# Mutations in a minibinder against a tail fiber assembly protein

The site considered here, on a tail fiber assembly protein from Enterobacteriaceae, posed a problem of mixed chemistry. Methionine, isoleucine, proline and aromatic side chains lay beside charged and hydrogen-bonding groups, so a binder had to cover nonpolar surface while providing partners for the polar atoms it shielded from water.

Target sequence: MYLFSAKTLAFYPEQMKEIYQEAGSLPADVIEVSDELRDKYNVQPSDNFKLGIDSKGLPAWVALSNDELVSRADAARKGLMQTANYFINGKQWPGKAAIGRLKGDELAQYNLWLDYLDALEAVDTSNAPDIDWPTSPSQPSH

Starting minibinder, 81 residues: SRGRNLSLEERMEHLREVAEEALEFLRERGQDRVEILVGKNYIFLRADDYLFILLLSGPHEIAVDMINKKTGLSTEFIVDI

Backbone model:
């Protein structure tokens, strides 16, 4: 037996109800749901869906809107760019390049990572979910 | 220890050990502030992105529930002690 909150879109084991209440972390809107319903919906949603509620306030799979798909793509691009910048800065490549200390294979790698950043920035996220993400230079291309 | 009943003190010591593992999980995920509430038979951890309950659910069992607040997913498991 589980509790479900439409507010938090989360399931709470009934055996722990009083602990969640004591901690001030049990939503006020919880309803009892069966083990079967919890097992069906307490999983990672399939692509292009999210957990939501039906007309009765019970858990249901809801298709993401176009705006939500674009927002997820924007967040994904931002995350990929942040990861690339952390890698580049961790190598101290921008400073080395500025003073002429970056050469050979490292300079070549720096240019590949800059091309990757340019490709990421050029991604048109309005085509979500159908986006061809650039491959980072640190990942195998095949 | 499986051949005799564990005392509450022994069970609480095991509970604290599991809590240290949960705290390490939280540190690895950048959770800087963790509120810890200790009850008679449970430990509750509240972080920015996660909730944990560790409960003495049986004489040789700890029930763990973790909610990822960003996804809403609840992960439950039993630790044998």
């Amino acid at each position: 037996m589980y509790l479900f909150s439409a507010k938090t879109l989360a399931f709470y084991p009934e055996q722990m109800k009083e602990i969640y209440q004591e901690a001030g972390s049990l939503p006020a809107d919880v309803i009892e749901v069966s083990d079967e319903l919890r097992d069906k919906y307490n999983v990672q949603p399939s692509d292009n869906f999210k957990l939501g509620i039906d007309s009765k306030g019970l858990p249901a799979w809801v298709a993401l809107s176009n705006d939500e798909l674009v927002s997820r793509a924007d967040a994904a691009r931002k995350g990929l760019m942040q990861t690339a910048n952390y890698f580049i800065n961790g190598k101290q490549w921008p400073g080395k390049a500025a003073i002429g200390r970056l050469k050979g294979d490292e300079l070549a790698q720096y240019n590949l990572w800059l091309d990757y950043l340019d490709a990421l920035e050029a991604v048109d996220t309005s085509n979500a979910p159908d986006i061809d993400w650039p491959t980072s230079p640190s990942q195998p291309s095949h | 220890s499986r051949g005799r009943n564990l005392s509450l003190e022994e069970r609480m010591e095991h509970l604290r050990e599991v809590a240290e593992e949960a705290l390490e999980f939280l540190r690895e995920r950048g959770q800087d502030r963790v509120e810890i509430l200790v009850g008679k038979n449970y430990i509750f951890l509240r972080a920015d992105d996660y909730l944990f309950i560790l409960l003495l659910s049986g004489p040789h069992e700890i029930a763990v529930d973790m909610i990822n607040k960003k996804t809403g997913l609840s992960t439950e498991f039993i630790v044998d002690i």

The binder faced the site with five β-strands. Each trial mutated the working design, meaning the best binder up to that point, and was judged against it. All structures and outcomes described here were model predictions, not experimental findings.

## Trial 1: serine 74 to tyrosine

Binder Ser74, in strand 5, hydrogen-bonded through its backbone to target Arg38 and Asn42. Mutating it to tyrosine left a weaker predicted binder, and serine was retained. The variant could not be placed reliably on the target, possibly because the rigid ring crowded this close backbone approach.

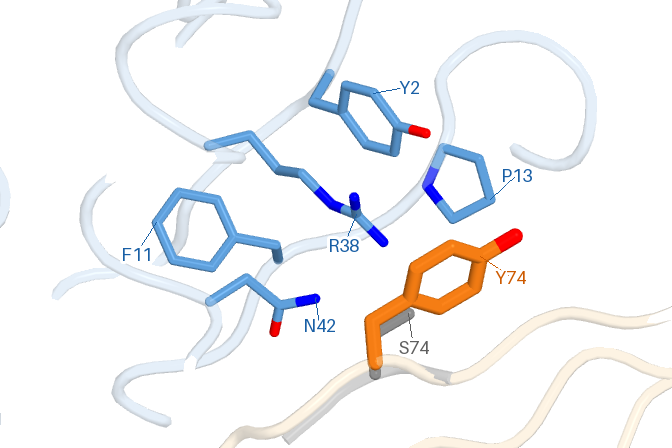
Serine 74 to tyrosine near target Arg38 and Asn42, with the old side chain gray, the new one orange and target residues blue. Here and below, any dashes link polar atoms that lie close in one sampled model; some don't hold up in repeat predictions, and the text doesn't count them.

## Trial 2: leucine 51 to aspartate and aspartate 65 to asparagine

Binder Leu51, in strand 3, rested against target Tyr20, while Asp65, in strand 4, hydrogen-bonded to that tyrosine and touched target Pro13 and Met16. Mutating them to aspartate and asparagine, respectively, appeared beneficial to predicted binding, and both changes entered the working design.

Asn65 kept the same contacts, whereas Asp51 only grazed target Ser25. Binder Ser74 gained side-chain hydrogen bonds to target Arg38 and Asn42 but lost its backbone bond to Arg38. A neutral amide may have been easier to bury at position 65 than a carboxylate, although neither mutation was tested alone.

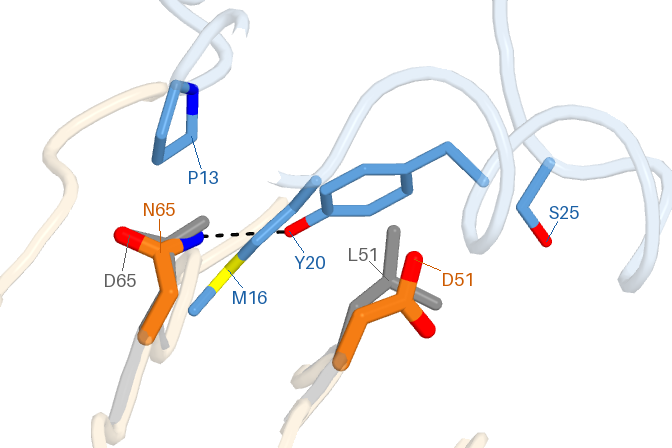
Leucine 51 to aspartate and aspartate 65 to asparagine, with target Pro13, Met16, Tyr20 and Ser25.

## Trial 3: phenylalanine 44 to leucine

Binder Phe44, in strand 2, lay against target Tyr20 and Ala23. The model suggested that leucine here hindered recognition of the target, so phenylalanine stayed. Leu44 merely brushed target Ile19 and Ala23, and was probably too small to cover the helix as the ring had.

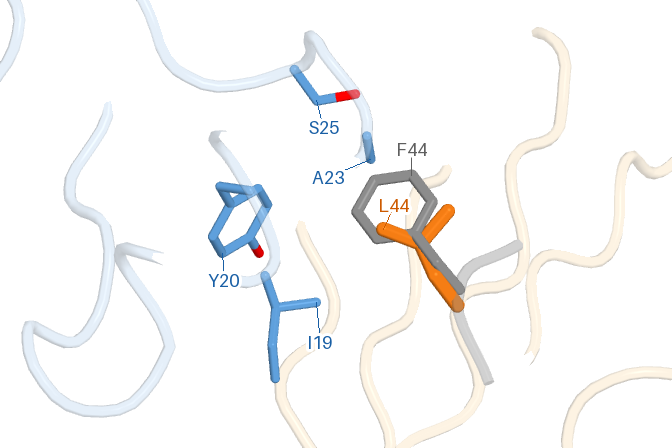
Phenylalanine 44 to leucine beside target Ile19, Tyr20 and Ala23.

## Trial 4: serine 74 to tyrosine in the new background

Binder Ser74 now bonded to target Arg38 and Asn42 through its hydroxyl, and to Asn42 through its backbone. When tyrosine was assessed again, the variant was predicted to underperform the working design by far and was discarded. No dependable binding geometry emerged; loss of the serine's hydroxyl bonds may have compounded any crowding.

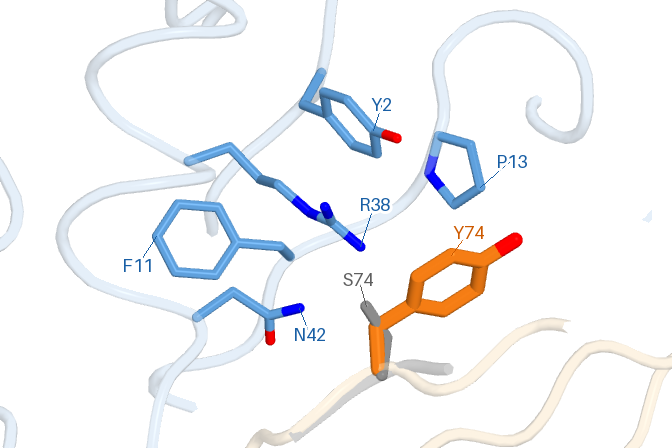
Serine 74 to tyrosine among target Phe11, Arg38 and Asn42.

## Trial 5: phenylalanine 44 to tryptophan and isoleucine 53 to phenylalanine

Binder Phe44 covered target Tyr20 and Ala23, and Ile53, in strand 3, met target Met16, Ile19 and Tyr20. Enlarging both left a much weaker predicted binder, and neither mutation was kept. The modelled complex was uncertain. The larger rings may have overfilled the space against the helix, but their effects could not be separated.

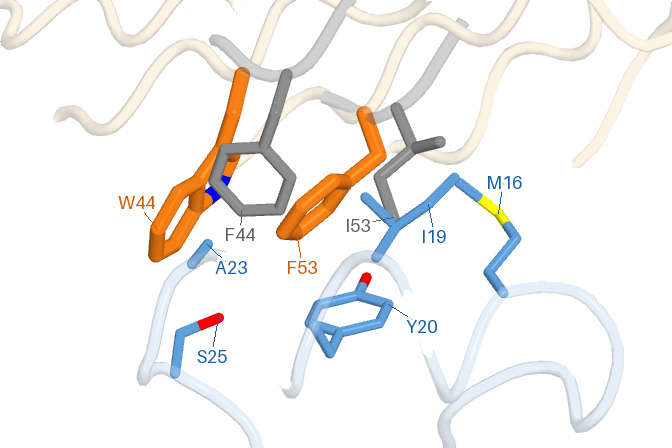
Phenylalanine 44 to tryptophan and isoleucine 53 to phenylalanine, with target Met16, Ile19, Tyr20 and Ala23.

## Trial 6: aspartate 51 to proline and leucine 73 to phenylalanine

Binder Asp51 scarcely reached target Ser25, while Leu73, in strand 5, sat against target Asn42 and Val43. Introducing proline and phenylalanine, respectively, appeared highly detrimental to predicted binding, and the pair was dropped.

Pro51 made no lasting contact, and Phe73 added target Gln44 to the leucine's partners. Target Ser25 lost its hydrogen bond to binder Arg46 and met Phe44. These changes hardly explained so large a decline. Proline, lacking a backbone NH, may have disturbed the sheet, though its effect was not isolated.

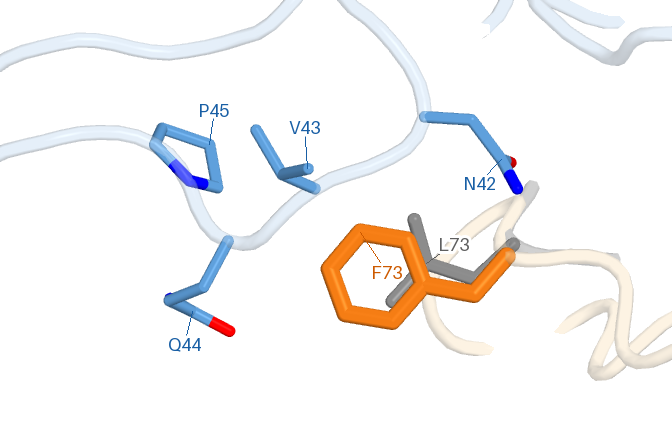
Leucine 73 to phenylalanine beside target Asn42, Val43 and Gln44.

## Trial 7: asparagine 65 to valine

Binder Asn65 touched target Pro13 and Met16 and hydrogen-bonded to Tyr20. The model suggested that valine severely hindered recognition, so asparagine remained. Val65 preserved both packing contacts but lost the hydrogen bond, probably leaving the tyrosine hydroxyl covered without a partner.

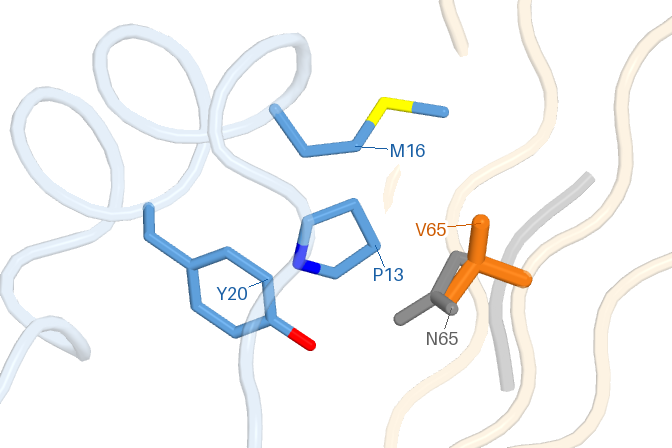
Asparagine 65 to valine with target Pro13, Met16 and Tyr20.

## Trial 8: lysine 40 to arginine

Binder Lys40 occupied a loop and had no persistent contact with the target. With arginine assessed in its place, the binder was predicted to perform like the working design, which kept lysine. Arg40 also found no regular partner, consistent with a charge-preserving exchange outside the interface.

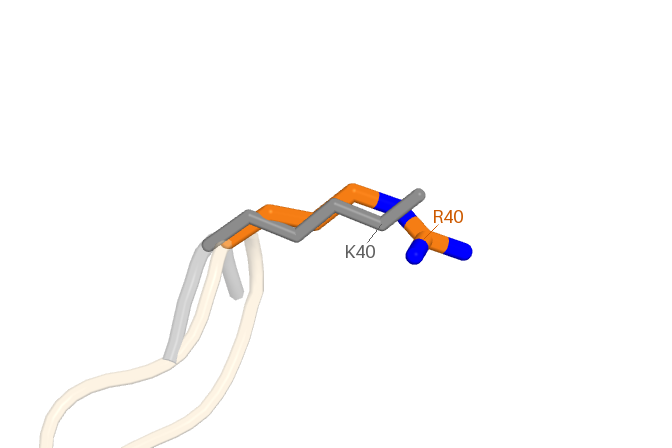
Lysine 40 to arginine, with no target residue near enough to be drawn.

## Trial 9: glutamate 76 to methionine

Binder Glu76, in strand 5, formed a salt bridge with target Arg38, hydrogen-bonded to Tyr2, and lay against Tyr2 and Pro13. Methionine left the binder weaker in the prediction and was not adopted. Met76 held none of these contacts and the binder shifted on the target, suggesting that the carboxylate had helped position it.

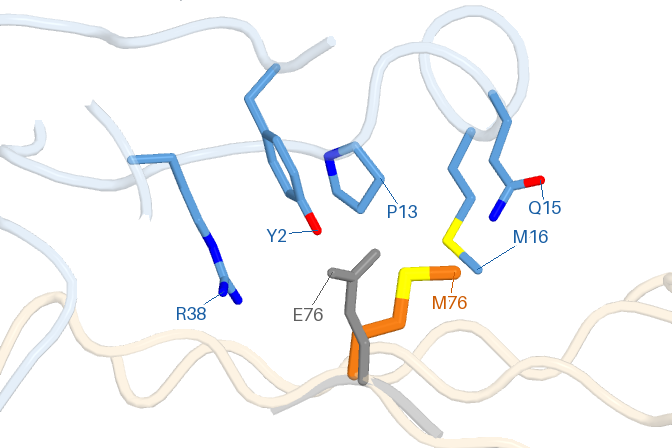
Glutamate 76 to methionine near target Tyr2, Pro13 and Arg38.

## Trial 10: asparagine 65 to methionine and leucine 73 to tyrosine

Binder Asn65 bonded to target Tyr20 beside Pro13 and Met16, and binder Leu73 contacted target Asn42 and Val43. Substituting methionine and tyrosine, respectively, appeared strongly detrimental to modelled binding, and both were set aside. The structure was too uncertain to assign contacts. Removing the amide was a plausible cause, given trial 7, but the new tyrosine could also have contributed.

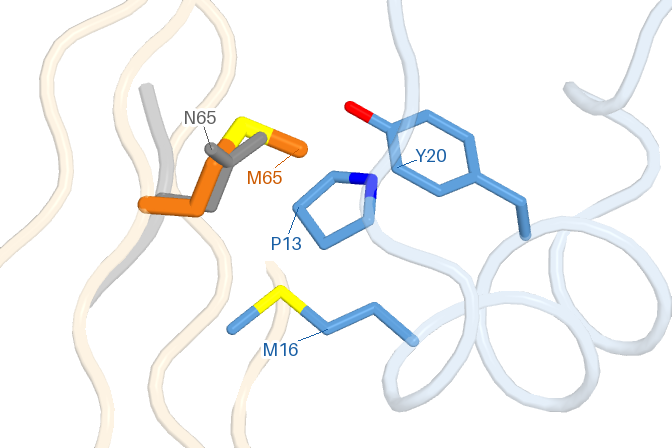
Asparagine 65 to methionine with target Pro13, Met16 and Tyr20.

## Trial 11: isoleucine 67 to phenylalanine

Binder Ile67, in strand 4, packed against target Tyr12 and Tyr20. The model suggested that phenylalanine did not appreciably affect recognition, and isoleucine was kept. Phe67 touched target Ala10 instead, while binder Phe44 and Leu55 reached target Ile19 and Gln15, respectively. The new packing may have offset what was lost.

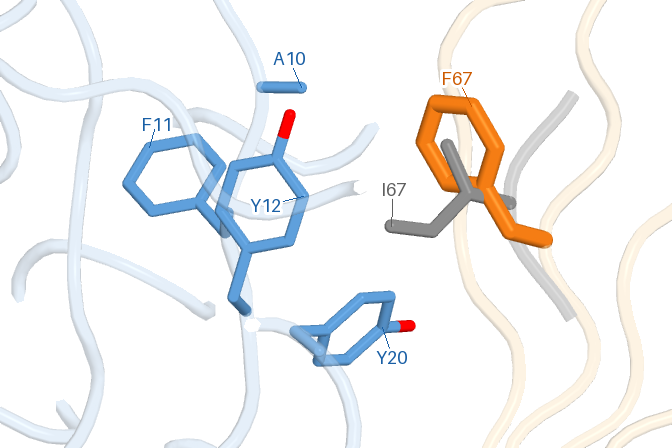
Isoleucine 67 to phenylalanine near target Ala10, Tyr12 and Tyr20.

## Trial 12: serine 74 to asparagine

Binder Ser74 still hydrogen-bonded to target Arg38 and Asn42. When asparagine was assessed, predicted performance resembled that of the working design, which stayed unchanged. Asn74 packed against target Phe11 and bonded to its backbone and to Arg38, while its own backbone engaged Arg38 and Asn42. These gains perhaps only balanced the lost side-chain bond to Asn42.

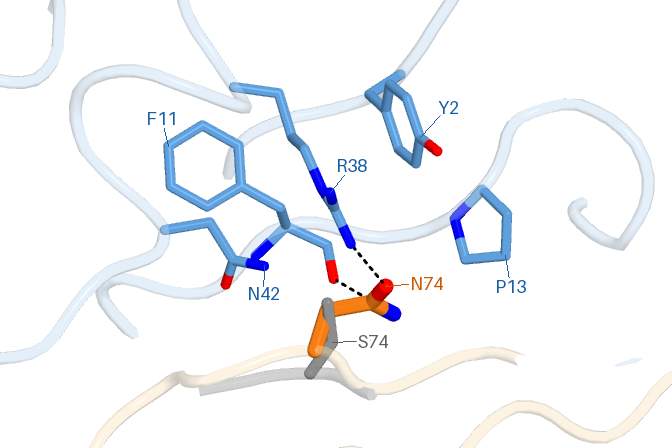
Serine 74 to asparagine among target Phe11, Arg38 and Asn42.

## Trial 13: tyrosine 42 to glutamate

Binder Tyr42, in strand 2, leaned on target Ile19 and hydrogen-bonded to Glu22. Glutamate left a far weaker predicted binder and was rejected. No trustworthy arrangement was obtained, but the mutation probably both uncovered Ile19 and brought a repelling negative charge near Glu22.

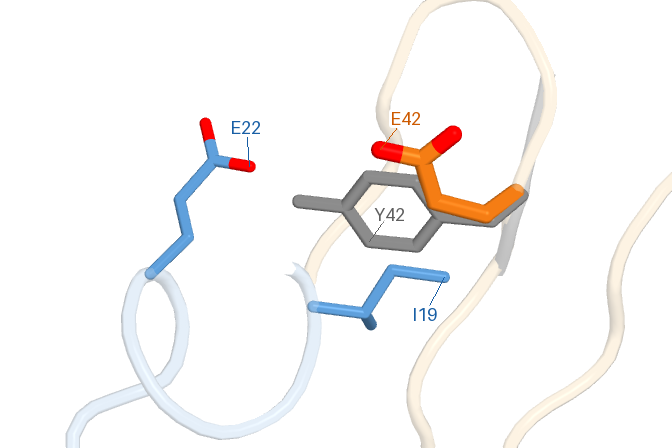
Tyrosine 42 to glutamate, laid onto the earlier design's pose, with target Ile19 and Glu22.

## Trial 14: arginine 46 to lysine

Binder Arg46, in strand 2, hydrogen-bonded to target Ser25 and the backbone of Ala23. Lysine appeared inconsequential for predicted binding and was not carried forward. Lys46 kept only the bond to Ala23, implying that the one to Ser25 contributed little.

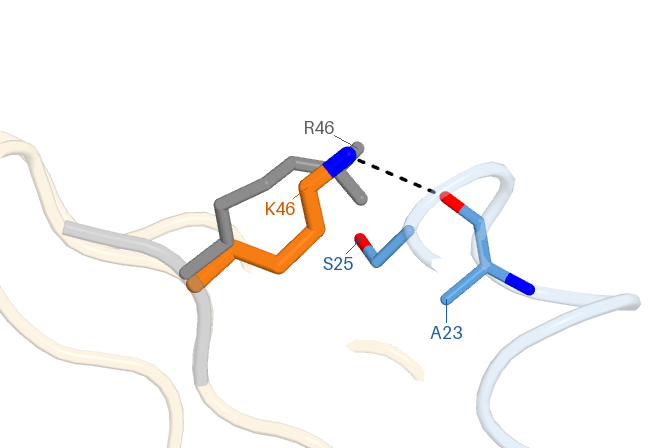
Arginine 46 to lysine beside target Ala23 and Ser25.

## Trial 15: glycine 72 to histidine

Binder Gly72, in strand 5, made only glancing contact with target Leu9, Ala10, Phe11 and Asn42. The model suggested that histidine enhanced recognition, and it joined the working design.

His72 hydrogen-bonded to the backbone of target Thr8 and rested on Leu9. Binder Phe44 reached target Ser25, and Ser74 exchanged its two side-chain bonds for a backbone bond to target Arg38. The imidazole likely helped by supplying both packing and a polar bond where glycine had no side chain to offer.

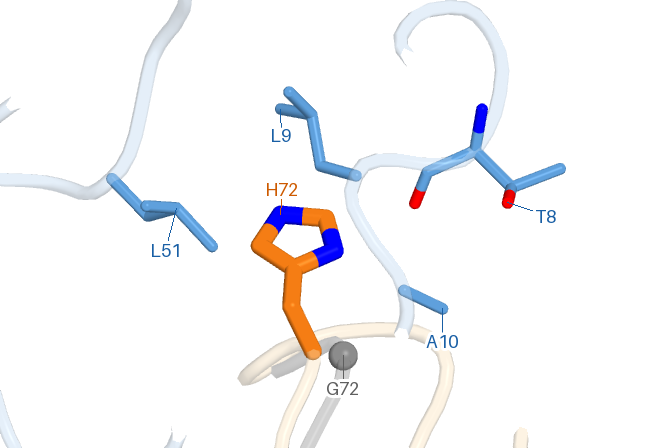
Glycine 72 to histidine near target Thr8, Leu9 and Ala10.

## Trial 16: serine 74 to glutamine

Binder Ser74 now held target Arg38 and Asn42 through its backbone alone. With glutamine assessed here, the binder was predicted to outperform the working design and replaced it.

Gln74 lay against target Phe11, bonded to Arg38 through its side chain, and kept the backbone bond to Asn42. Binder Glu76 lost its salt bridge to target Arg38 and its contact with Pro13. A flexible amide may have fitted where tyrosine could not. Asparagine had made similar contacts without benefit, but before His72 was present, so the difference could not be assigned to length alone.

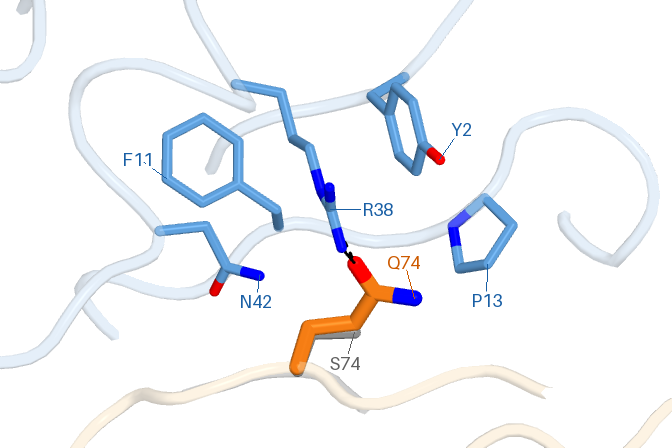
Serine 74 to glutamine among target Phe11, Arg38 and Asn42.

## Trial 17: asparagine 65 to isoleucine and glutamine 74 to threonine

Binder Asn65 engaged target Pro13, Met16 and Tyr20, while Gln74 engaged target Phe11, Arg38 and Asn42. Mutating them to isoleucine and threonine, respectively, left a much weaker predicted binder, and neither change was retained.

Ile65 kept the packing but lost the bond to Tyr20. Thr74 bonded to the Phe11 backbone and, through its own backbone, to Arg38 and Asn42, and binder Glu76 regained its salt bridge. The resemblance to trial 7 pointed to position 65, although losing glutamine may also have mattered.

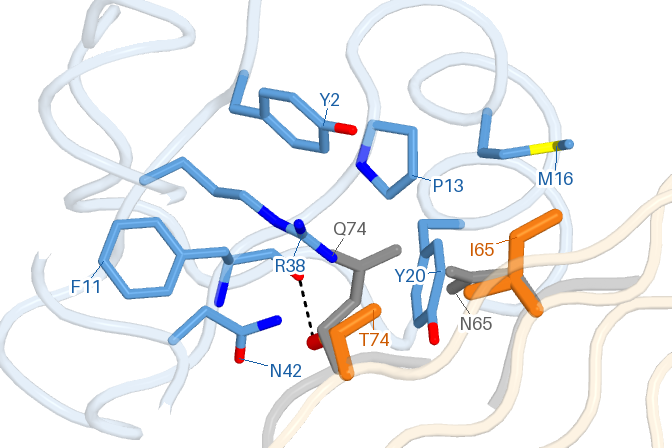
Asparagine 65 to isoleucine and glutamine 74 to threonine, with target Phe11, Tyr20, Arg38 and Asn42.

## The final design

The best design overall came from trial 16 and carried Asp51, Asn65, His72 and Gln74. It was predicted to bind far better than the start, with a confidently modelled interface.

Final sequence: SRGRNLSLEERMEHLREVAEEALEFLRERGQDRVEILVGKNYIFLRADDYDFILLLSGPHEIAVNMINKKTHLQTEFIVDI

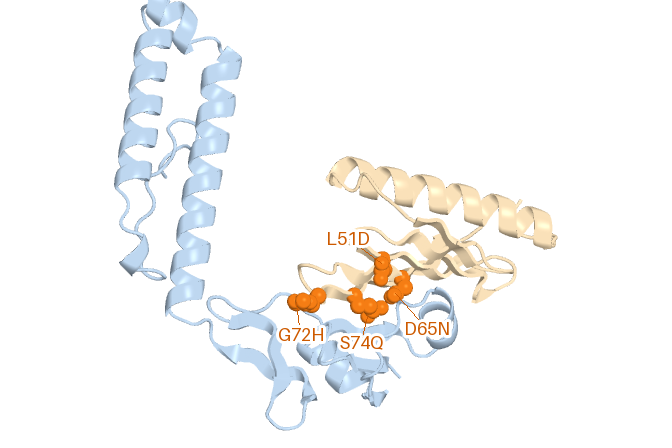
The final complex, with the target pale blue, the binder pale orange and side chains differing from the start as orange spheres.

## What the predictions favored

Around target Met16, Ile19, Tyr20 and Ala23, the predictions favored a fitted nonpolar surface, supplied by binder Leu37, Phe44, Ile53, Leu55 and Ile67, with phenylalanine tolerated at 67. Polar partners accompanied this packing: binder Asn65 for target Tyr20, Tyr42 for target Glu22, and arginine or lysine at 46 for the target's Ala23 backbone.

Along binder strand 5, they favored histidine at 72 against target Thr8 and Leu9, and glutamine at 74 against target Phe11 and Arg38. Binder Leu73 covered target Asn42 and Val43, while Glu76 bonded to target Tyr2 even without its salt bridge.

The single mutations to avoid were valine at 65, glutamate at 42, tyrosine at 74, leucine at 44 and methionine at 76. Larger rings at 44 and 53, proline at 51 and aromatics at 73 were disfavored only as parts of paired mutations, so their individual costs remained unknown. Every variant with a nonpolar residue at 65 fared far worse, suggesting that a binder covering target Tyr20 should also give its hydroxyl a hydrogen-bonding partner.